# Side-chain edits in an antibody Fv against a CPCC family cysteine-rich protein

The target is a CPCC family cysteine-rich protein from an unclassified Phenylobacterium.

Target sequence: MTAETERTPSWPCACCGCATLKFSPWEDGHEGCPVCCWTDDQVQSRDPNFPGGANDVSLSEARENYRKLGVSDPQWIAYARPPRPDETPV

Starting Fv, numbered sequentially along each chain: VH: EVQLQQSGPGLVKPSQTLSLTCAISGDSIEGDNIFWNWIRQSPSRGLEWLGRTRYDVGVSNDYAVSVKSRITINPDTSKNQFSLQLNSVTPEDTAVYYCARKARIISGKKMRFPFDVWGQGTMVTVSS VL: QAVVTQPASVSGSPGQSITISCTGTSSDVGKLNSVSWYQQHPGKAPKLIIYENSQRPSGISYRFSGSKSGNTASLTISGLQAEDEANYYCSSESSSTSFGGGTKVTVL

Predicted structure:
């Protein structure tokens, strides 16, 4: 069997679009994005205006926060980081 | 398991520089969503966050406003440790100093960053 | 300045349950979203006992439970024991500078 011990991140974060996630949003991974601090959530991905779930803000609000501040939610501003070159959106 | 081991002198004269070191075992100083902090505690001020360093895309630091003009925190990847330097100390800087890791705990649902590992503490007295 | 507030002291008899409150300010900076709790015995470093409002790290007794309602978080210690006598600090996980002033728990 394959010797794969760790997935390479290849899926875009629903909030920032950076290729930071190892699992697709449909795999219910609940993965956190290291760039913008969005936690992947299947319900919020399907309904961008839903303000509950794994995040305290809706995906629509998180996307606006990212554009303005570089983070999905202002409460996490100190924890966000810029994307690495291999993480930037294509 | 992650452990933080502090070292440094416990007595510093006024106007001199307080210097402490925090050695990390069981983890790497370099990593995503990991922050290496200094916190101090005195009877009059309680727990007071001083600042942190992170080393992911590069080194970046953030310092409390109250000490920003006097504080430096440096990571040292070759020794897997980080330091605190606090310049121009006065007796009001007398406290127990802690290093602490603030790291994302994988809990499944939310981005959360508690101070999950603490050093043993170093009592620093600033006195003539 | 502290973003969150705690009572200075709480006491109880062995075997009782006690609750410590942690209240954020009404400002956006002081709003509680996720709370962690730390126990500190005299001469020792603080120890994480609750994160994400109610989660216990491995090795923390089930006698410690946490909850949050609105802008107030609570730490409950059930079956109070002499070793629970310590200071307890809350902190908002969304801010690196917000420790509460601490609550001294006394076991009568």
């Amino acid at each position: 069997m394959t010797a794969e011990t760790e997935r390479t991140p290849s899926w875009p974060c629903a909030c920032c679009g950076c290729a930071t996630l190892k699992f697709s949003p449909w795999e219910d991974g609940h993965e956190g994005c290291p760039v913008c601090c969005w936690t992947d959530d299947q319900v919020q991905s399907r309904d961008p205006n839903f303000p509950g779930g794994a995040n305290d803000v809706s995906l629509s609000e998180a996307r606006e926060n990212y554009r303005k501040l570089g983070v999905s939610d202002p409460q996490w501003i100190a924890y966000a980081r810029p994307p690495r070159p291999d993480e930037t959106p294509v | 398991e992650v452990q933080l081991q502090q070292s440094g002198p416990g007595l510093v004269k006024p106007s001199q520089t307080l210097s402490l070191t925090c050695a990390i075992s069981g983890d790497s100083i370099e990593g995503d969503n990991i922050f290496w902090n200094w916190i101090r505690q005195s009877p009059s001020r309680g727990l007071e966050w001083l600042g942190r360093t992170r080393y992911d895309v590069g080194v970046s630091n953030d310092y409390a406003v109250s000490v920003k003009s006097r504080i430096t925190i440096n990571p040292d990847t070759s020794k897997n440790q980080f330091s605190l330097q606090l310049n121009s100390v006065t007796p009001e800087d007398t406290a127990v100093y802690y290093c602490a890791r603030k790291a994302r705990i994988i809990s499944g649902k939310k981005m959360r960053f508690p101070f999950d590992v603490w050093g043993q503490g170093t009592m620093v007295t600033v006195s003539s | 300045q502290a973003v969150v507030t705690q009572p200075a002291s709480v006491s109880g008899s062995p075997g009782q349950s006690i609750t410590i409150s942690c209240t954020g300010t009404s400002s956006d900076v002081g709003k509680l979203n996720s709370v962690s709790w730390y126990q500190q015995h005299p001469g020792k470093a603080p120890k994480l006992i609750i994160y994400e409002n109610s989660q216990r790290p491995s090795g923390i007794s089930y006698r410690f439970s946490g909850s949050k309602s609105g802008n107030t978080a609570s730490l409950t210690i059930s079956g109070l024991q002499a070793e629970d006598e310590a200071n307890y600090y809350c902190s908002s996980e969304s801010s690196s500078t917000s420790f509460g002033g601490g609550t001294k728990v006394t076991v009568l």

All structures and outcomes described here are computed predictions rather than experimental measurements.

## Heavy-chain contacts around target Pro34 and Tyr79

The first mutant changes heavy asparagine 33 to leucine, and the predicted binding verdict is favorable. The asparagine rests on target Pro34 and hydrogen-bonds to the backbone of target Tyr79. Leucine gives up that bond but covers both Gly32 and Pro34, a patch that probably suits a nonpolar partner. Heavy Arg104 also gains a bond to the backbone of target His30, and heavy Met111 reaches target Trp76. This mutant becomes the working design.

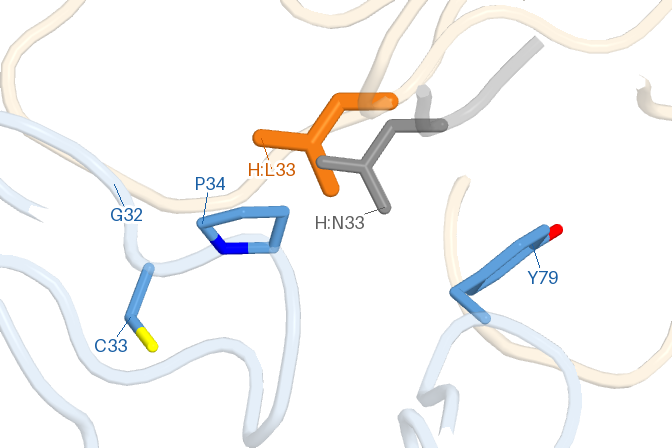
Heavy asparagine 33 to leucine beside target Gly32, Pro34 and Tyr79, with the old side chain gray, the new one orange and target residues blue. Each close-up shows one of several predicted models, with close polar atoms joined by dashes; the description keeps to bonds found in a majority of the models.

The model suggests that changing heavy arginine 104 to proline leaves affinity far lower than before. The arginine bonds to the backbone of target His30, whereas proline makes no lasting contact, and heavy Met111 loses target Trp76. Proline has no hydrogen-bond donor and may also distort CDR3. Arginine stays.

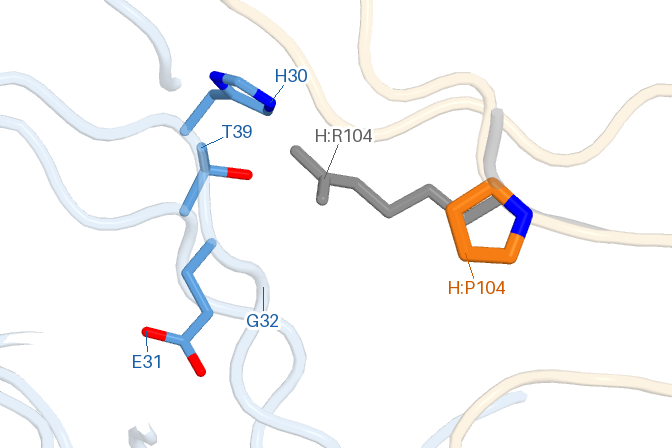
Heavy arginine 104 to proline, with target His30, Glu31, Gly32 and Thr39.

The heavy phenylalanine 35 to tyrosine mutant is predicted to be much less able to bind. Both rings lie against target Tyr79, and the new hydroxyl adds a bond to its backbone, while heavy Lys109 loses target His30. These contacts hardly explain so large a penalty, though burying a hydroxyl can be costly. Phenylalanine is retained.

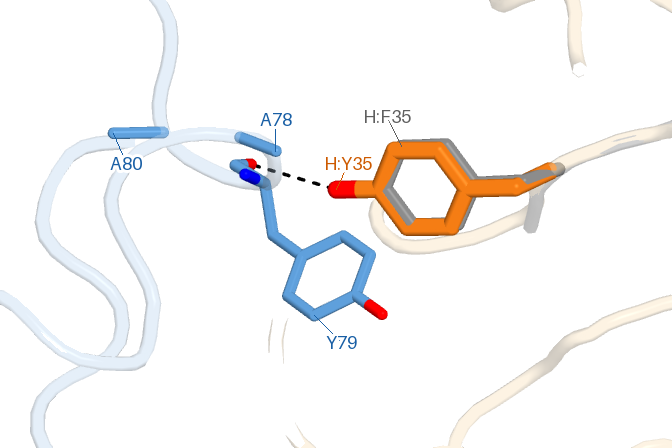
Heavy phenylalanine 35 to tyrosine, with target Ala78, Tyr79 and Ala80.

For heavy phenylalanine 113 to leucine, the computed verdict is unfavorable. Phenylalanine spans target Trp76 and Tyr79, but leucine reaches only Tyr79. Heavy Arg112 also loses Trp76, and heavy Met111 loses target Gly32. A broad ring seems to fit these two aromatic residues better, and the edit is dropped.

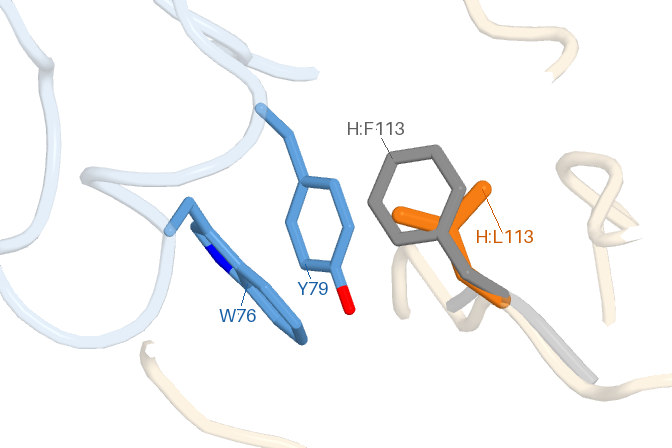
Heavy phenylalanine 113 to leucine, with target Trp76 and Tyr79.

## Heavy CDR2 beside target Arg81 and Arg84

Changing heavy valine 57 to glycine leaves modelled affinity higher than before. Valine sits against target Arg81, while glycine only grazes Arg84, and the pose shifts. Heavy Asp56 gains a salt bridge to Arg84, and heavy Arg54 settles against Arg81. Heavy Asp32 loses its bridges to both target arginines and moves from near one target glutamate, Glu87, to near another, Glu31. The benefit plausibly comes from letting the loop reseat. Gly57 joins the working design.

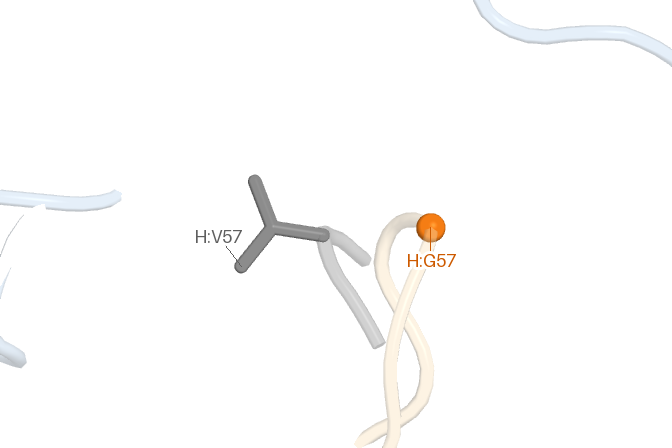
Heavy valine 57 to glycine, with the old binder laid onto the new pose and no target residue close enough to draw.

Changing heavy glycine 57 to glutamate is expected to leave the binder far less able to bind. Where glycine brushes target Arg84, glutamate brings a negative charge close to target Asp86. Repulsion and lost backbone freedom probably outweigh a new bond from heavy Arg54 to the backbone of target Pro34. The edit is not kept.

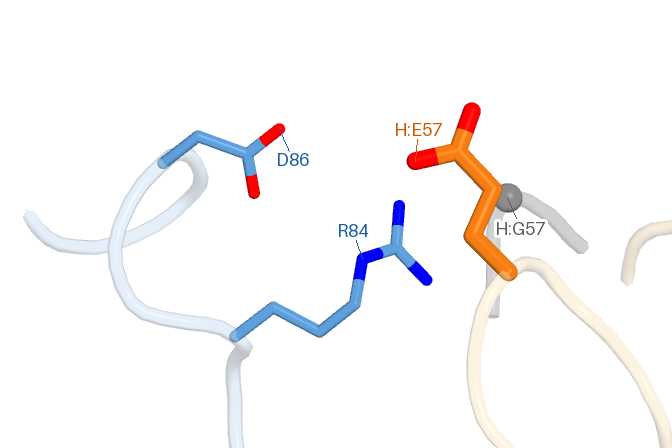
Heavy glycine 57 to glutamate, with target Arg84 and Asp86.

With heavy glycine 57 to proline, the predicted verdict is unfavorable. Proline has no stable contact, and hydrogen bonds are lost from the heavy Asp56 backbone to target Arg84 and from heavy Arg52 to the target Ala78 backbone. Heavy Asp32 regains both arginine bridges and heavy Val59 meets target Arg81, without making up the difference. Glycine stays; its lead over valine, glutamate and proline suggests that this turn needs flexibility or room.

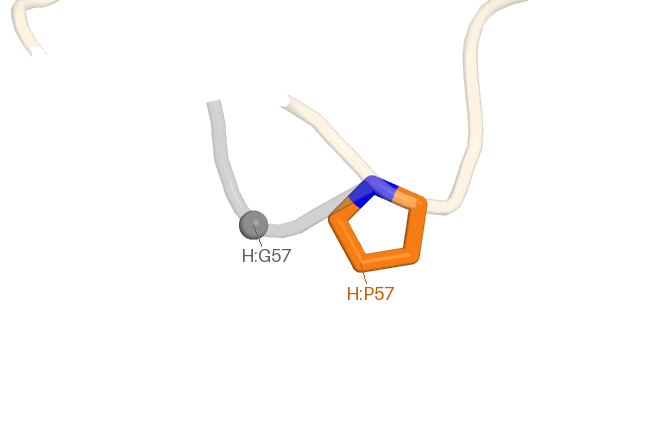
Heavy glycine 57 to proline, with the old binder laid onto the new pose and no target residue close enough to draw.

The model indicates that heavy glycine 58 to tyrosine lowers affinity. The ring turns a glancing contact with target Arg84 into real packing, and heavy Arg54 gains a bond to the target Pro34 backbone. The contacts do not explain the decline, although this position too may favor glycine's backbone freedom. The working design is unchanged.

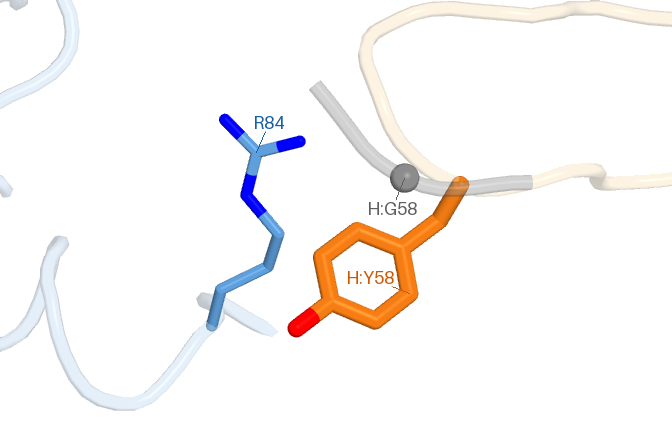
Heavy glycine 58 to tyrosine, with target Arg84.

## Light CDR3 and heavy Asp56

The light serine 95 to tryptophan mutant is predicted to be about as able to bind as the working design. Serine only skims target Tyr79, whereas tryptophan lies against target Pro74 and Gln75. This part of the interface apparently accepts bulk without rewarding it, and serine remains.

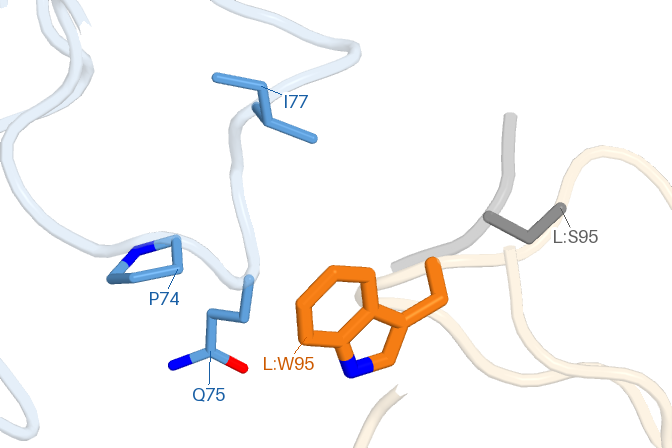
Light serine 95 to tryptophan, with target Pro74, Gln75 and Ile77.

For light glutamate 93 to proline, the computed binding verdict is favorable. The glutamate's backbone bond to target Tyr79 gives way to a faint contact, and light Ser94 eases off target Gln75. Elsewhere, heavy Asp32 gains a salt bridge to target Lys22, and heavy Arg54 bonds to the target Pro34 backbone. The benefit therefore looks indirect, perhaps arising from a stiffer loop or the removal of a charge. Pro93 is carried forward.

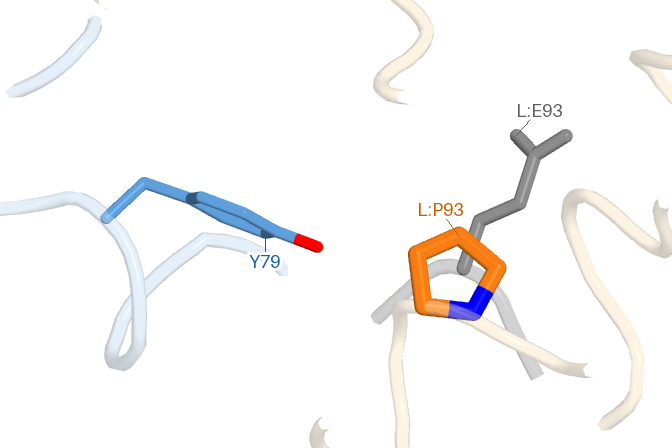
Light glutamate 93 to proline, with target Tyr79.

The model suggests that heavy aspartate 56 to serine leaves affinity far lower. Aspartate forms salt bridges with target Arg81 and Arg84 and bonds to Arg84 through its backbone; serine only hydrogen-bonds to Arg84. Heavy Asp32 swaps target Lys22 for the two arginines, and heavy Arg54 loses its bond to target Pro34. The arginine pair appears to need a negative charge at this position, so aspartate stays.

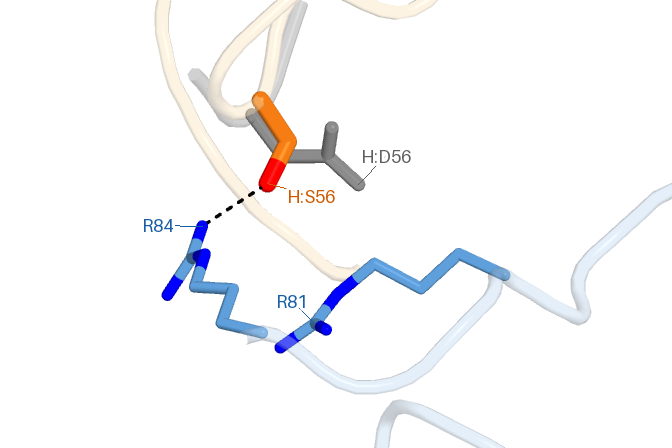
Heavy aspartate 56 to serine, with target Arg81 and Arg84 and the old binder laid onto the new pose.

Changing light serine 94 to alanine is expected to leave the binder roughly as able to bind as before. Both side chains graze target Gln75, and alanine also brushes Ala78. The hydroxyl seems dispensable, and losing the bridge from heavy Asp32 to target Lys22 has little apparent cost. The edit is not adopted.

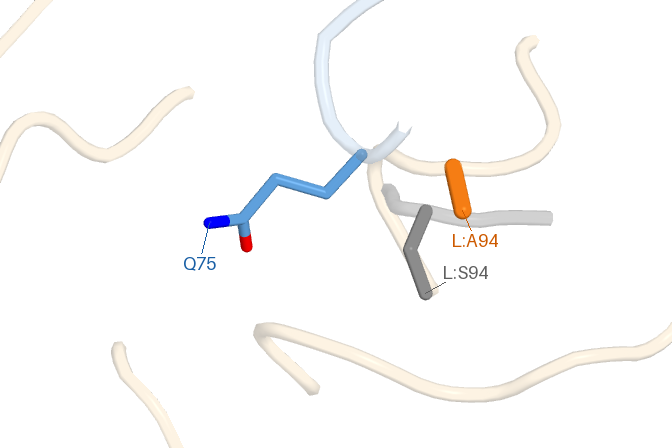
Light serine 94 to alanine, with target Gln75.

## Heavy CDR3 and CDR1 around target His30, Gly32 and Cys37

For heavy methionine 111 to serine, the predicted verdict is strongly unfavorable. Methionine nestles against target Cys37 and Trp76, while serine makes only marginal contact with Thr39, Ala54 and Trp76. The short polar side chain probably leaves a hydrophobic space unfilled, and a new contact between light Asn33 and target Gln75 does not compensate. Methionine is retained.

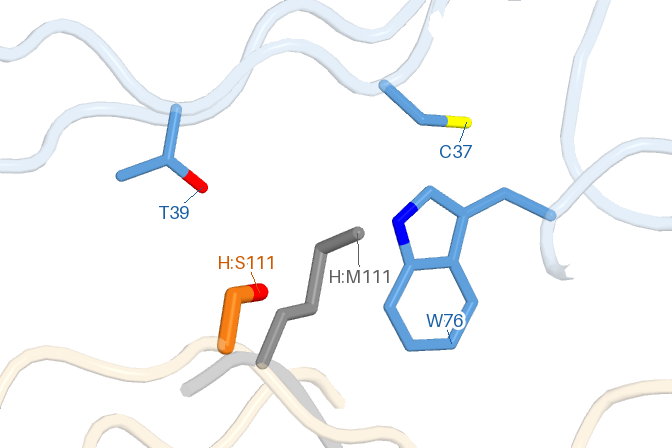
Heavy methionine 111 to serine, with target Cys37, Thr39 and Trp76.

Changing heavy methionine 111 to tyrosine leaves modelled affinity much lower. The ring abandons target Cys37 and Trp76 for His30 and Thr39, bonding to the His30 backbone. Heavy Arg112 gains a salt bridge to target Asp56, but heavy Arg104 comes off target Gly32. Taken with serine, this suggests that the site needs a flexible nonpolar chain rather than bulk alone. Methionine again stays.

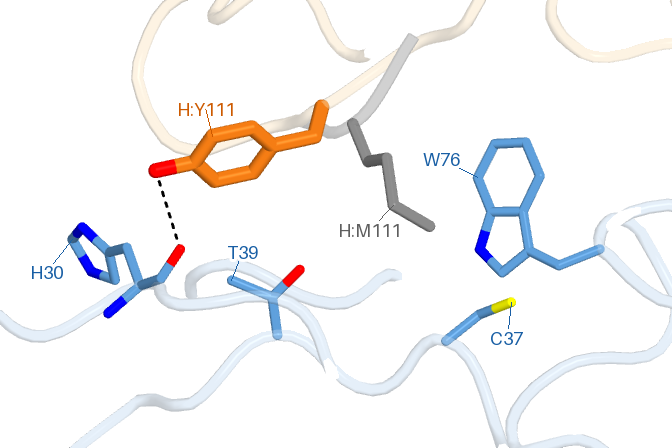
Heavy methionine 111 to tyrosine, with target His30, Cys37, Thr39 and Trp76.

The heavy leucine 33 to glutamine mutant is predicted to be far less able to bind. Leucine's packing on target Gly32 and Pro34 dwindles to slight contact with these residues and Cys33. Heavy Asp32 loses target Lys22, and heavy Arg104 loses Gly32. As with the original asparagine, an amide seems a poorer match for this patch, so leucine is kept.

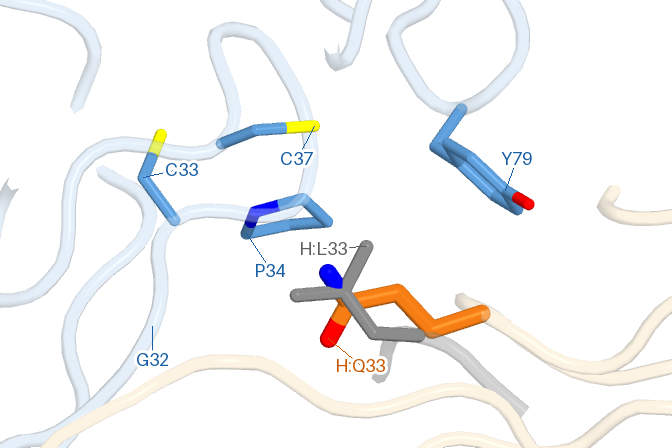
Heavy leucine 33 to glutamine, with target Gly32, Cys33 and Pro34.

For heavy glutamate 30 to histidine, the computed verdict is unfavorable. Neither residue holds a contact with the target, yet heavy Asp32 again loses target Lys22 and heavy Arg104 loses target Gly32. The cause is unclear and may lie in the shape or charge of CDR1. Glutamate remains.

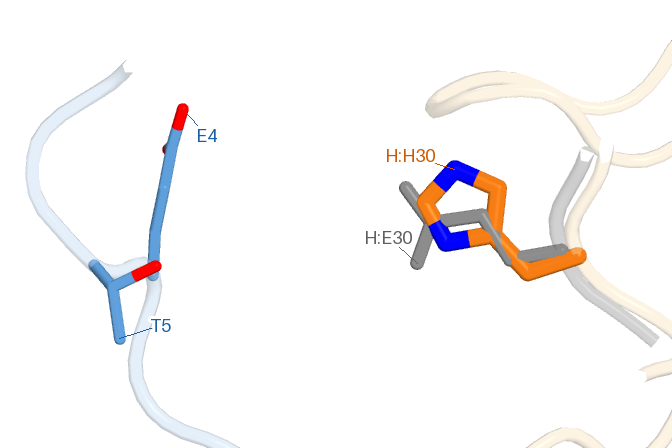
Heavy glutamate 30 to histidine, with target Glu4 and Thr5.

The model suggests that heavy leucine 33 to threonine leaves affinity far lower than before. The mutant cannot be placed on the target reliably, so no new contacts can be compared with leucine's hold on target Gly32 and Pro34. The result is consistent with a preference for a nonpolar side chain of leucine's reach, and the edit is dropped.

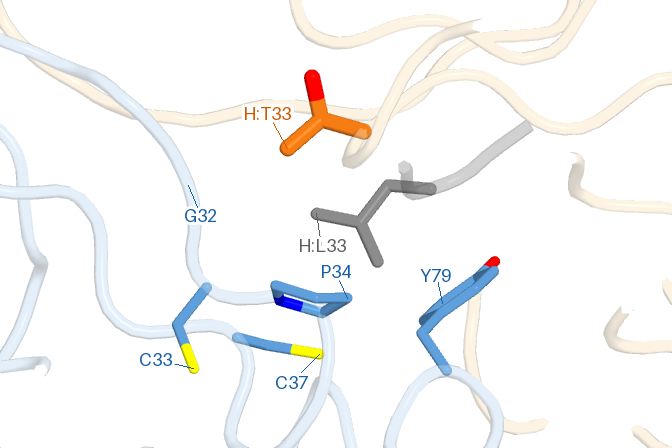
Heavy leucine 33 to threonine, with target Gly32, Cys33 and Pro34.

Changing heavy lysine 109 to isoleucine is expected to leave the binder much less able to bind. Lysine only skims target Gly53 and Ala54, whereas isoleucine presses against both and His30. Meanwhile heavy Asp32 loses target Lys22, and heavy Arg104 loses target Gly32. The contacts do not readily explain a penalty this large; the lost charge or the branched side chain may unsettle CDR3. Lysine stays.

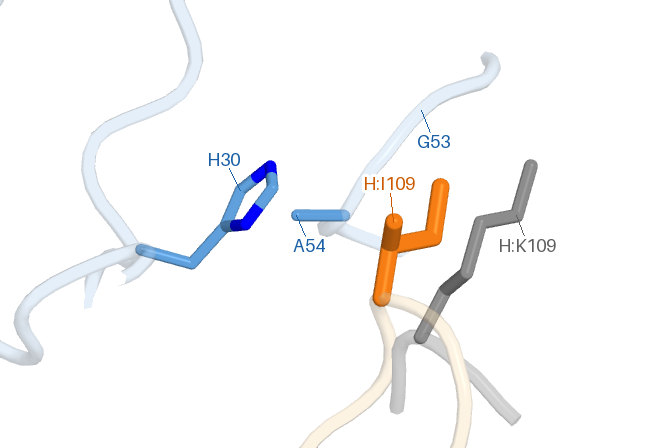
Heavy lysine 109 to isoleucine, with target His30, Gly53 and Ala54.

## The resulting interface

The best design combines heavy asparagine 33 to leucine, heavy valine 57 to glycine and light glutamate 93 to proline. It is predicted to bind far better than the starting Fv, and its interface is modelled with confidence.

Final sequence: VH: EVQLQQSGPGLVKPSQTLSLTCAISGDSIEGDLIFWNWIRQSPSRGLEWLGRTRYDGGVSNDYAVSVKSRITINPDTSKNQFSLQLNSVTPEDTAVYYCARKARIISGKKMRFPFDVWGQGTMVTVSS VL: QAVVTQPASVSGSPGQSITISCTGTSSDVGKLNSVSWYQQHPGKAPKLIIYENSQRPSGISYRFSGSKSGNTASLTISGLQAEDEANYYCSSPSSSTSFGGGTKVTVL

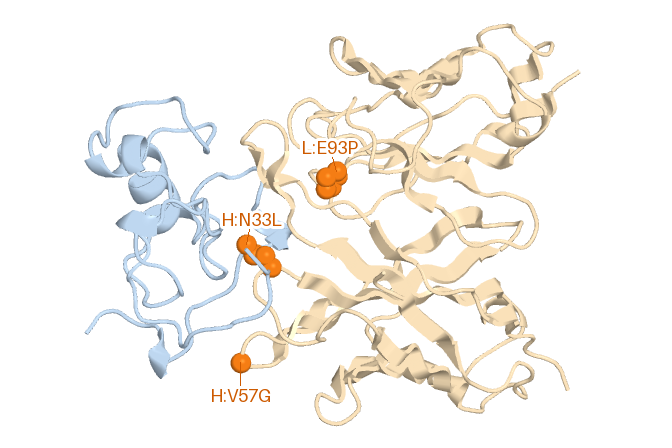
The final complex, with the target pale blue, the binder pale orange and the side chains that differ from the start as orange spheres.

The predictions favor an interface carried by the heavy chain. Its nonpolar contacts call for leucine at 33 against target Gly32 and Pro34, methionine at 111 against Cys37 and Trp76, and phenylalanines at 35 and 113 against Tyr79, with the latter also covering Trp76. Its polar contacts call for aspartate at heavy 56 facing target Arg81 and Arg84, and arginine at heavy 104 reaching His30, Gly32 and Thr39. Heavy Arg52, Arg54, Lys102 and Lys110 add hydrogen bonds but are untested by edits.

At the margins, the predictions favor glycines at heavy 57 and 58, proline at light 93, and keeping heavy Glu30 and Lys109, while light 94 and 95 tolerate the edits tried. They disfavor polar or ill-fitting replacements at the nonpolar sites, proline at heavy 57 or 104, and a negative charge near target Asp86. Extra contact alone is a poor guide, since the added packing at heavy 58 and 109 and the added hydrogen bond at heavy 35 all come with weaker predicted binding.